The target is a DUF427 domain-containing protein.

Target sequence: MAIARWNGEIIAESDKTEMVEGNHYFPLESVHAQYLRPSDTTSVCPWKGTANYYTLHVDGEDNPDAAWFYAEPKDAAANIKGHVAFWKGVEISD

Starting minibinder sequence: QMSEEEKKDYIKNKLESLFGEGYYEEAIKLMDKNGVKLKQLLKMPDEHFKSIVDYYIKEFKKQQ

Structure prediction before any mutation:
Amino acid sequence: MAIARWNGEIIAESDKTEMVEGNHYFPLESVHAQYLRPSDTTSVCPWKGTANYYTLHVDGEDNPDAAWFYAEPKDAAANIKGHVAFWKGVEISD
Amino acid sequence: QMSEEEKKDYIKNKLESLFGEGYYEEAIKLMDKNGVKLKQLLKMPDEHFKSIVDYYIKEFKKQQ
């Protein structure tokens, strides 16, 4: 069971995360949608593809671009399609 | 380049396609009050867009 926490709240919780490069990728349905805010930020990984980002908004506090996902991952990363990962002070426990 | 009328029709058709005639208009108002702007959310993949709008549809129903 992996749990993502930030600012005193559980952001996501799942026993079905995918592990890639040391990051837990949570199924989208396991992420609490109330904490997600759209972001225009993108980045490119040569083998995973283009990442999109969310800002986390929790109890009036923002963590800009603290969540990322790959909408159209390349074949080698197909297992993380529909999954979300976290960084920037989001604590992961398993 | 799309006119403002064409943009409104596109958005309406997308919402009806994803959510039918449910409470999506009320959900969008609740989203806006919570800092989730529709125009930004429309840039997300359909599965993400649907997941977030569905959450606010459920929240609206709880408030009735």
């Amino acid at each position: 069971m992996a749990i993502a926490r930030w600012n005193g709240e559980i952001i996501a919780e799942s026993d079905k995360t995918e592990m890639v490069e040391g990051n837990h990728y949570f199924p989208l349905e396991s992420v609490h949608a109330q904490y997600l805010r759209p972001s225009d930020t993108t980045s490119v990984c040569p083998w995973k593809g283009t990442a999109n980002y969310y800002t986390l908004h929790v109890d009036g506090e923002d963590n800009p671009d603290a969540a990322w996902f790959y909408a159209e991952p390349k074949d080698a990363a197909a297992n993380i399609k529909g999954h979300v990962a976290f960084w920037k002070g989001v604590e992961i426990s398993d | 380049q799309m006119s403002e009328e064409e943009k409104k029709d596109y958005i309406k058709n997308k919402l009806e396609s994803l959510f039918g005639e449910g409470y999506y208009e009320e959900a969008i108002k609740l989203m806006d009050k919570n800092g989730v702007k529709l125009k930004q959310l429309l840039k997300m993949p359909d599965e993400h867009f649907k997941s977030i709008v569905d959450y606010y549809i459920k929240e609206f129903k709880k408030q009735q």

Every structure and binding effect described here was predicted by computation, not measured.

## Trial 1: position 48

H48->M in the binder was expected to strengthen the complex greatly. On helix 4, histidine had rested against target L28, Y54 and F69 and hydrogen-bonded to Y54. Methionine left L28, lay along N52, Y53, Y54 and F69, and made a backbone hydrogen bond with Y54.

Binder P45, E47 and I52 gained contacts with target N52, F69 and R37, respectively. Binder V36 lost target R37, L41 lost P38, and K43 lost its salt bridge to D40. The flexible side chain may have settled better against the aromatic patch in this background, though the wider rearrangement could also have mattered. This variant became the parent.

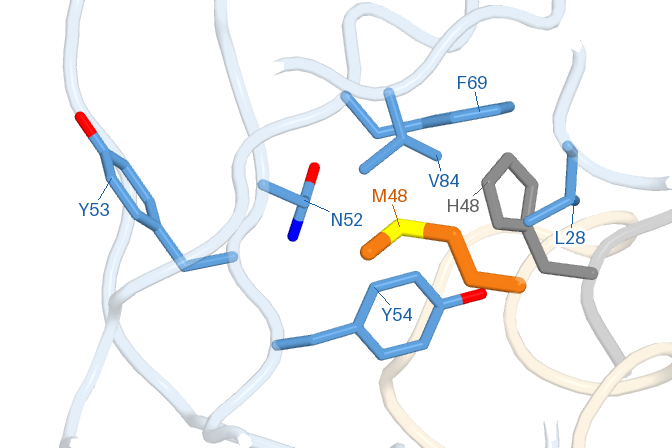
H48->M, with the old side chain in gray, the new one in orange, and target L28, N52, Y53, Y54 and F69 in blue. Here and below, any dashes link polar atoms that lie close in one sampled model; the description keeps to bonds found in a majority of the models.

## Trial 2: positions 37 and 48

K37->I and M48->T likely made a far poorer binder than the parent. Loop residue K37 had only grazed target P38, whereas M48 had lain against the patch around Y54 and F69. The variant could not be placed reliably on the target. Short, branched threonine may have lacked the necessary reach, but its effect was not isolated. Neither substitution was kept.

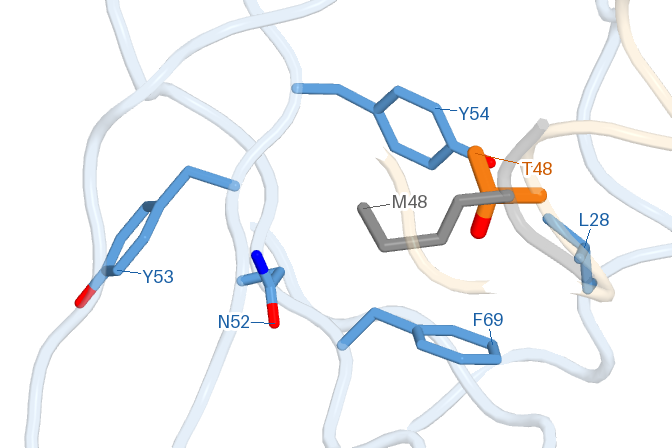
M48->T laid onto the parent's pose, beside target N52, Y53, Y54 and F69.

## Trial 3: positions 35, 48 and 51

With G35->W, M48->N and S51->M, predicted engagement with the target faded sharply. Binder G35 had skimmed target R37 and P38, and S51 had touched L28. No dependable complex emerged. Tryptophan may have strained a loop that needed glycine's flexibility, or polar asparagine may have suited the aromatic patch poorly. The parent was retained.

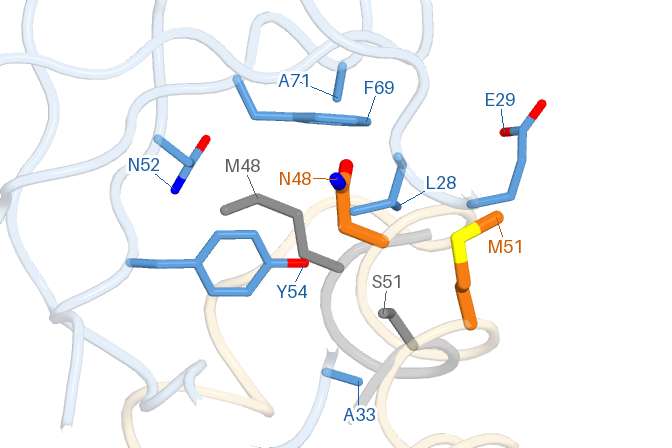
M48->N and S51->M superimposed on the parent's pose, near target L28, A33, Y54 and F69.

## Trial 4: positions 36 and 43

The modelled complex with the binder bearing V36->E and K43->A was far looser than the parent's. Loop residue V36 had leaned on target P38, while K43 on helix 3 had scarcely reached D40. The new arrangement was uncertain, but putting a charge against a nonpolar proline ring was a plausible cost. Both substitutions were dropped.

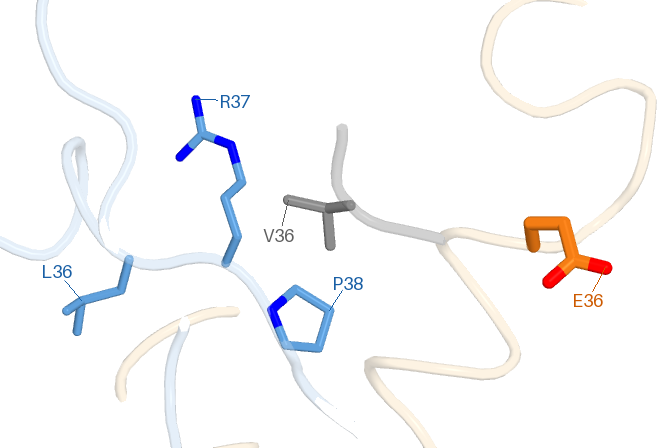
V36->E laid onto the parent's pose, with target L36, R37 and P38.

## Trial 5: positions 34, 44 and 52

The variant carrying N34->E, M44->G and I52->L was predicted to be a much weaker binder. Binder N34 had formed a backbone hydrogen bond with target R37, M44 had covered P38 and Y54, and I52 had nestled against L36, R37, P38 and Y54. Glycine removed a whole hydrophobic side chain, but without a trustworthy structure or separate substitutions, the loss could not be apportioned. The parent stayed.

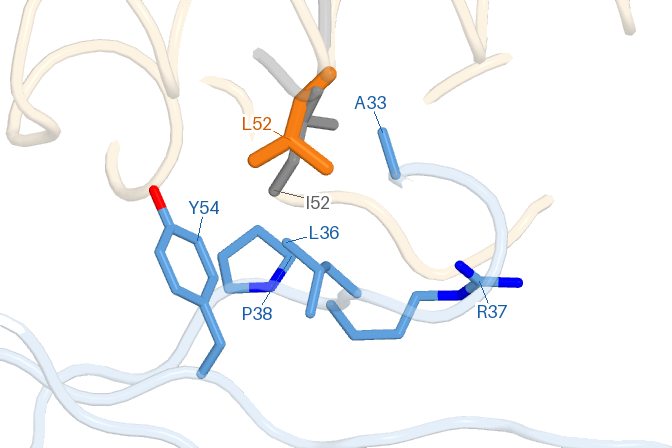
I52->L among target A33, L36, R37, P38 and Y54.

## Trial 6: position 47

E47->S was evaluated alone, and the resulting binder was computed to bind far more loosely than the parent. On helix 4, E47 had lain against target F69. The serine variant had no reliable placement and was set aside. Serine may have been too short to reach the target, and it also favors helices less than glutamate does.

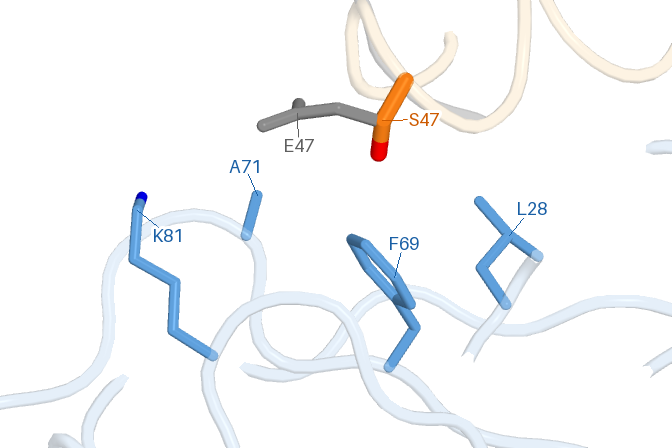
E47->S overlaid on the parent's pose, near target L28, F69, A71 and K81.

## Trial 7: positions 47 and 48

E47->M with M48->L was expected to weaken the complex severely. Both parent residues had touched target F69, with M48 also extending along N52 to Y54. The new contacts could not be established. Hydrophobicity alone seemed insufficient, perhaps because branched leucine could not follow methionine's path, although the change at 47 could equally have been responsible. Neither was carried forward.

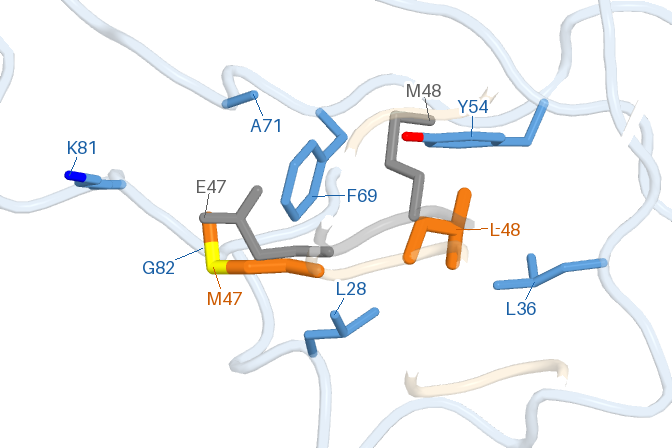
M48->L and E47->M, with target L28, L36, Y54, F69 and A71.

## Trial 8: position 52

I52->T likely gave a much poorer binder than the parent. Isoleucine had projected from helix 4 toward target L36, R37, P38 and Y54, and no convincing complex was found after its replacement. Threonine kept the branching but was smaller and more polar, suggesting that this site needed nonpolar bulk. I52 was retained.

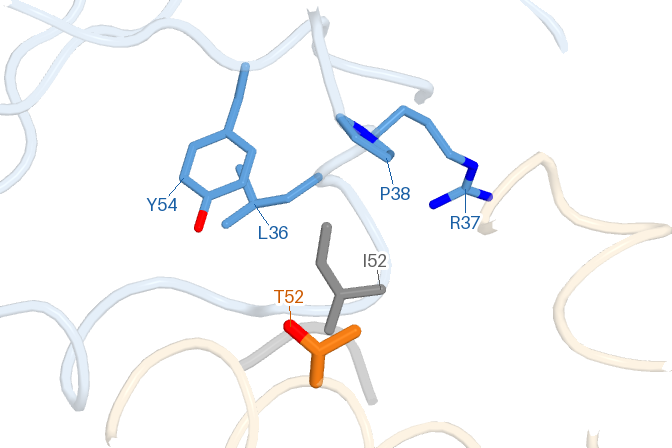
I52->T beside target L36, R37, P38 and Y54.

## Trial 9: positions 40 and 52

The Q40->S and I52->M variant's predicted engagement with the target fell steeply. Q40 on helix 3 had shared target P38 with binder I52. How the variant would sit remained unresolved. Serine may have uncovered the proline, or methionine may have fitted less snugly than compact isoleucine. The parent was unchanged.

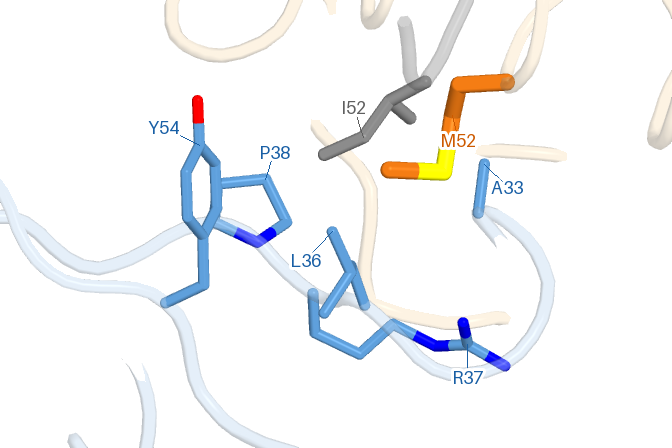
I52->M with target A33, L36, R37, P38 and Y54.

## Trial 10: position 55

The complex formed with Y55->F was likely far looser than the parent's, according to the prediction. Y55 on helix 4 had rested on target A33 and Q34, and the variant could not be positioned with confidence. Only a hydroxyl was removed, and no hydrogen bond to the target had been seen for it, so the contacts did not explain the loss. Tyrosine stayed.

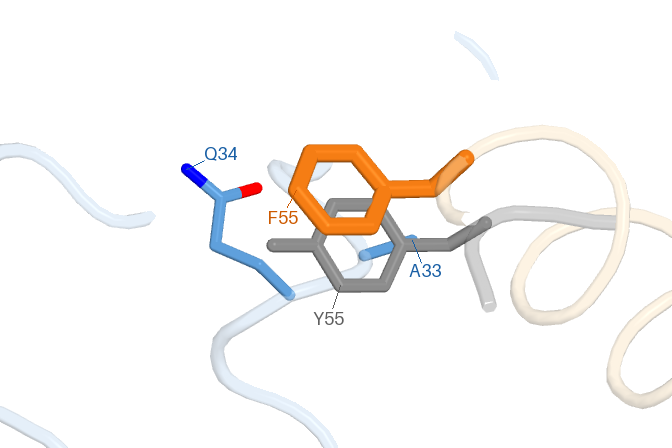
Y55->F next to target A33 and Q34.

## Trial 11: positions 17, 48 and 51

As a variant of the parent, the combination of S17->K, M48->H and S51->V was predicted to be a stronger binder. Position 17, on helix 1, had no lasting target contact before or after. Histidine recovered its contacts with target L28, Y54 and F69, including the hydrogen bond to Y54, and valine replaced serine against L28. Binder P45 shifted from target N52 to F69, while E47 lost F69 and I52 lost L36.

This variant became the parent. It differed from the start only by S17->K and S51->V, so that pair accounted for its large predicted advantage over the start. Nonpolar valine meeting a leucine was the more obvious explanation, but an indirect contribution from K17 was not excluded. Nor did the trial show that histidine beat methionine.

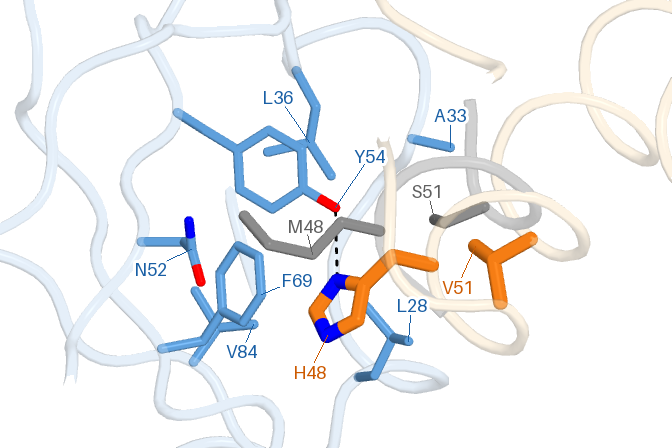
M48->H and S51->V among target L28, A33, N52, Y54 and F69.

## Trial 12: positions 1, 35 and 45

Q1->H, G35->E and P45->F were evaluated together, and modelled binding was far looser than the parent's. Binder Q1 had made no steady contact, G35 had brushed target R37 and P38, and P45 had sat against F69 and A71. No credible placement resulted. Replacing either the glycine or the proline could have reshaped a loop at the interface. All three substitutions were discarded.

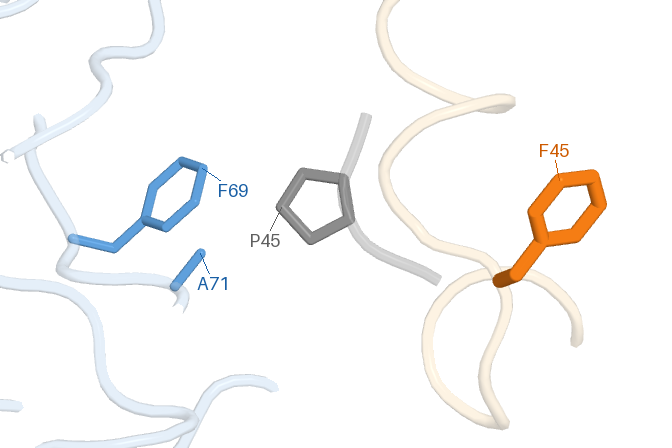
P45->F laid onto the parent's pose, beside target F69 and A71.

## Trial 13: position 56

Y56->P was expected to weaken the complex greatly. Tyrosine had hydrogen-bonded to target R37, whereas proline held no consistent contact. Because proline lacks the backbone amide hydrogen that a helix uses, it probably also distorted helix 4 next to binder Y55, which may have mattered more than the lost bond. It was not kept.

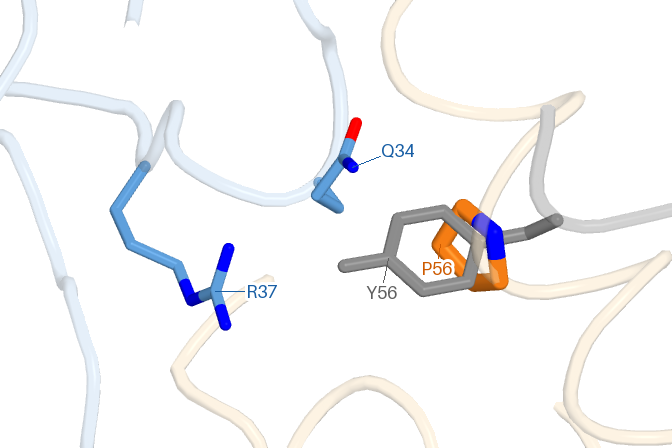
Y56->P near target Q34 and R37.

## Trial 14: positions 40, 43 and 55

With Q40->M, K43->H and Y55->N, computed engagement dropped sharply. In the parent, Q40 had touched target P38, K43 had formed a salt bridge with D40, and Y55 had covered A33 and Q34. The variant's binding geometry was uncertain. Losing the aromatic ring or exchanging lysine for mostly neutral histidine could each have contributed. The parent stood.

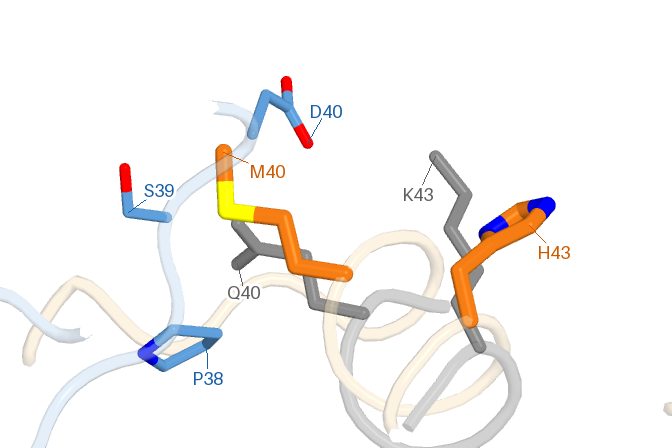
Q40->M and K43->H, with target P38, S39 and D40.

## Trial 15: positions 47 and 56

The complex with the binder bearing E47->R and Y56->W was predicted to be tighter than the parent's. Arginine preserved glutamate's contact with target L28 and added a salt bridge to E29. Tryptophan gave up the hydrogen bond to target R37 and only grazed that residue, while binder I52 regained target L36.

Replacing a negative charge with a positive one near E29 offered the clearest rationale, though neither substitution was tried alone. The hydrogen bond from position 56 appeared dispensable in this combination. Both substitutions passed into the new parent.

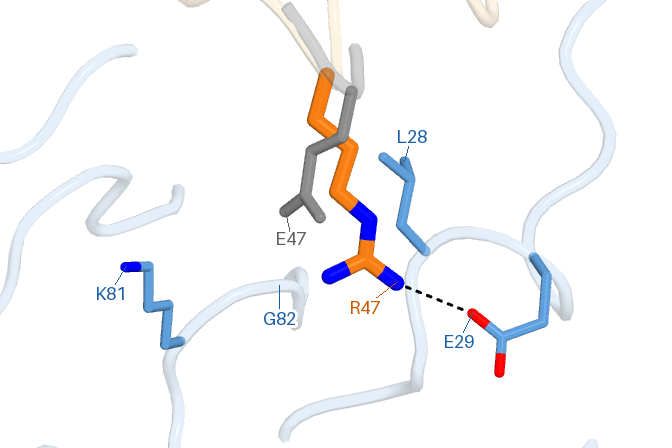
E47->R beside target L28, E29, K81 and G82.

## Trial 16: positions 41 and 51

The variant with L41->M and V51->A was predicted to be a weaker binder. On helix 3, methionine reached target P38, where leucine had made no steady contact, and binder V36 moved from P38 to R37. Alanine still touched target L28 but offered less nonpolar surface than valine. Either that reduction or the reshuffling around P38 might have explained the decline. The parent was kept.

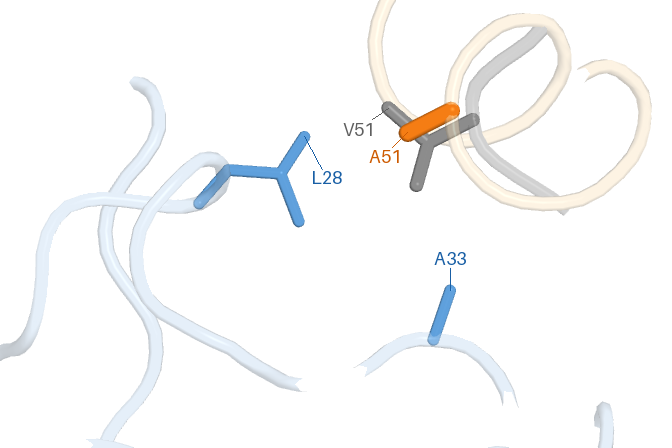
V51->A with target L28 and A33.

## Trial 17: positions 48 and 52

H48->V and I52->W were evaluated as a pair, giving a binder expected to hold the target far more loosely. H48 had contacted target L28, Y54 and F69, and I52 had fitted against L36 and Y54. The variant yielded no dependable structure of the complex. Valine could not supply histidine's hydrogen bond to Y54, and tryptophan may have been too large for its site. Neither was adopted.

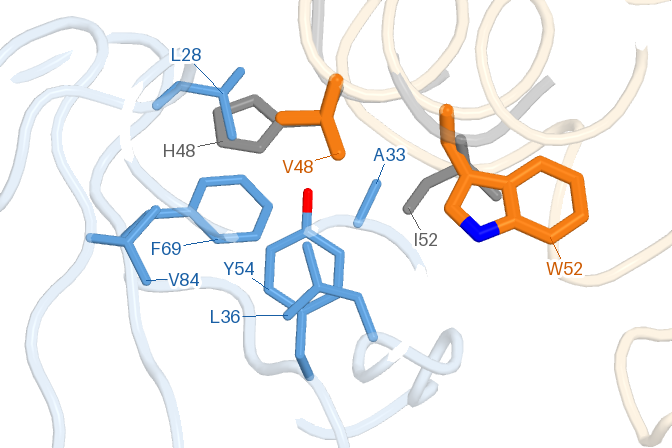
H48->V and I52->W superimposed on the parent's pose, among target L28, L36, Y54 and F69.

## Trial 18: position 44

M44->F likely produced a far poorer binder, by prediction, than the parent. From the loop before helix 4, methionine had spanned target P38 and Y54. The phenylalanine variant could not be seated reliably, suggesting that a rigid ring fitted this space less well than a slender, flexible chain. M44 remained.

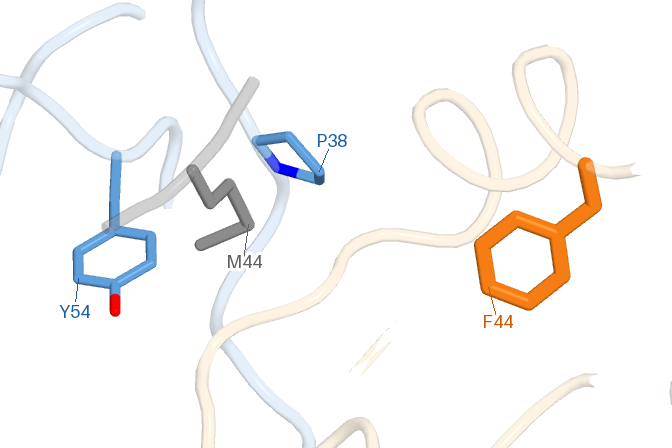
M44->F laid onto the parent's pose, with target P38 and Y54.

## The final design and the target's preferences

The best design was that of trial 15, which carried S17->K, E47->R, S51->V and Y56->W and was predicted to bind far better than the start.

Final sequence: QMSEEEKKDYIKNKLEKLFGEGYYEEAIKLMDKNGVKLKQLLKMPDRHFKVIVDYWIKEFKKQQ

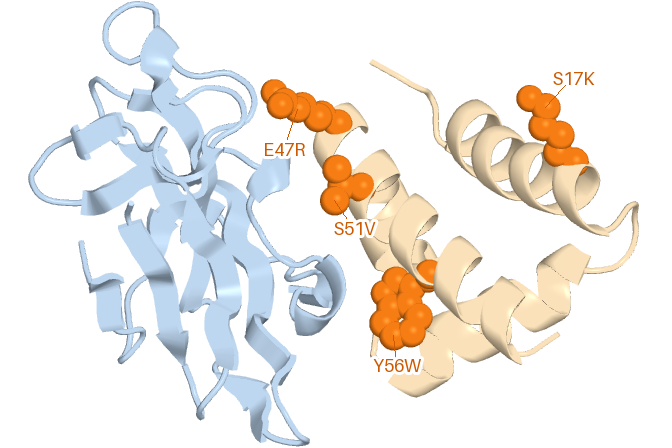
The final complex, with the target in pale blue, the binder in pale orange, and side chains that differ from the start as orange spheres.

The predictions favored a binder whose helix 4 fitted closely against target L28, L36, Y54 and F69. Position 47 suited a long side chain, with arginine reaching target E29, and position 51 suited valine against L28, although both preferences came from combined substitutions. Position 48 accepted histidine or methionine against Y54 and F69, while every variant with threonine, asparagine, leucine or valine there fared badly, always alongside other changes. Isoleucine was favored at 52, and tyrosine, including its hydroxyl, at 55 against target A33 and Q34.

Outside that helix, the favored interface kept binder N34 hydrogen-bonded to target R37, binder V36, Q40 and a flexible M44 around target P38, and binder P45 against target F69 and A71. The clearest things to avoid, each predicted to be very costly on its own, were phenylalanine at 44 or 55, serine at 47, threonine at 52 and proline at 56. Combined substitutions also argued, less firmly, against replacing binder G35 or P45 or placing a negative charge at 36.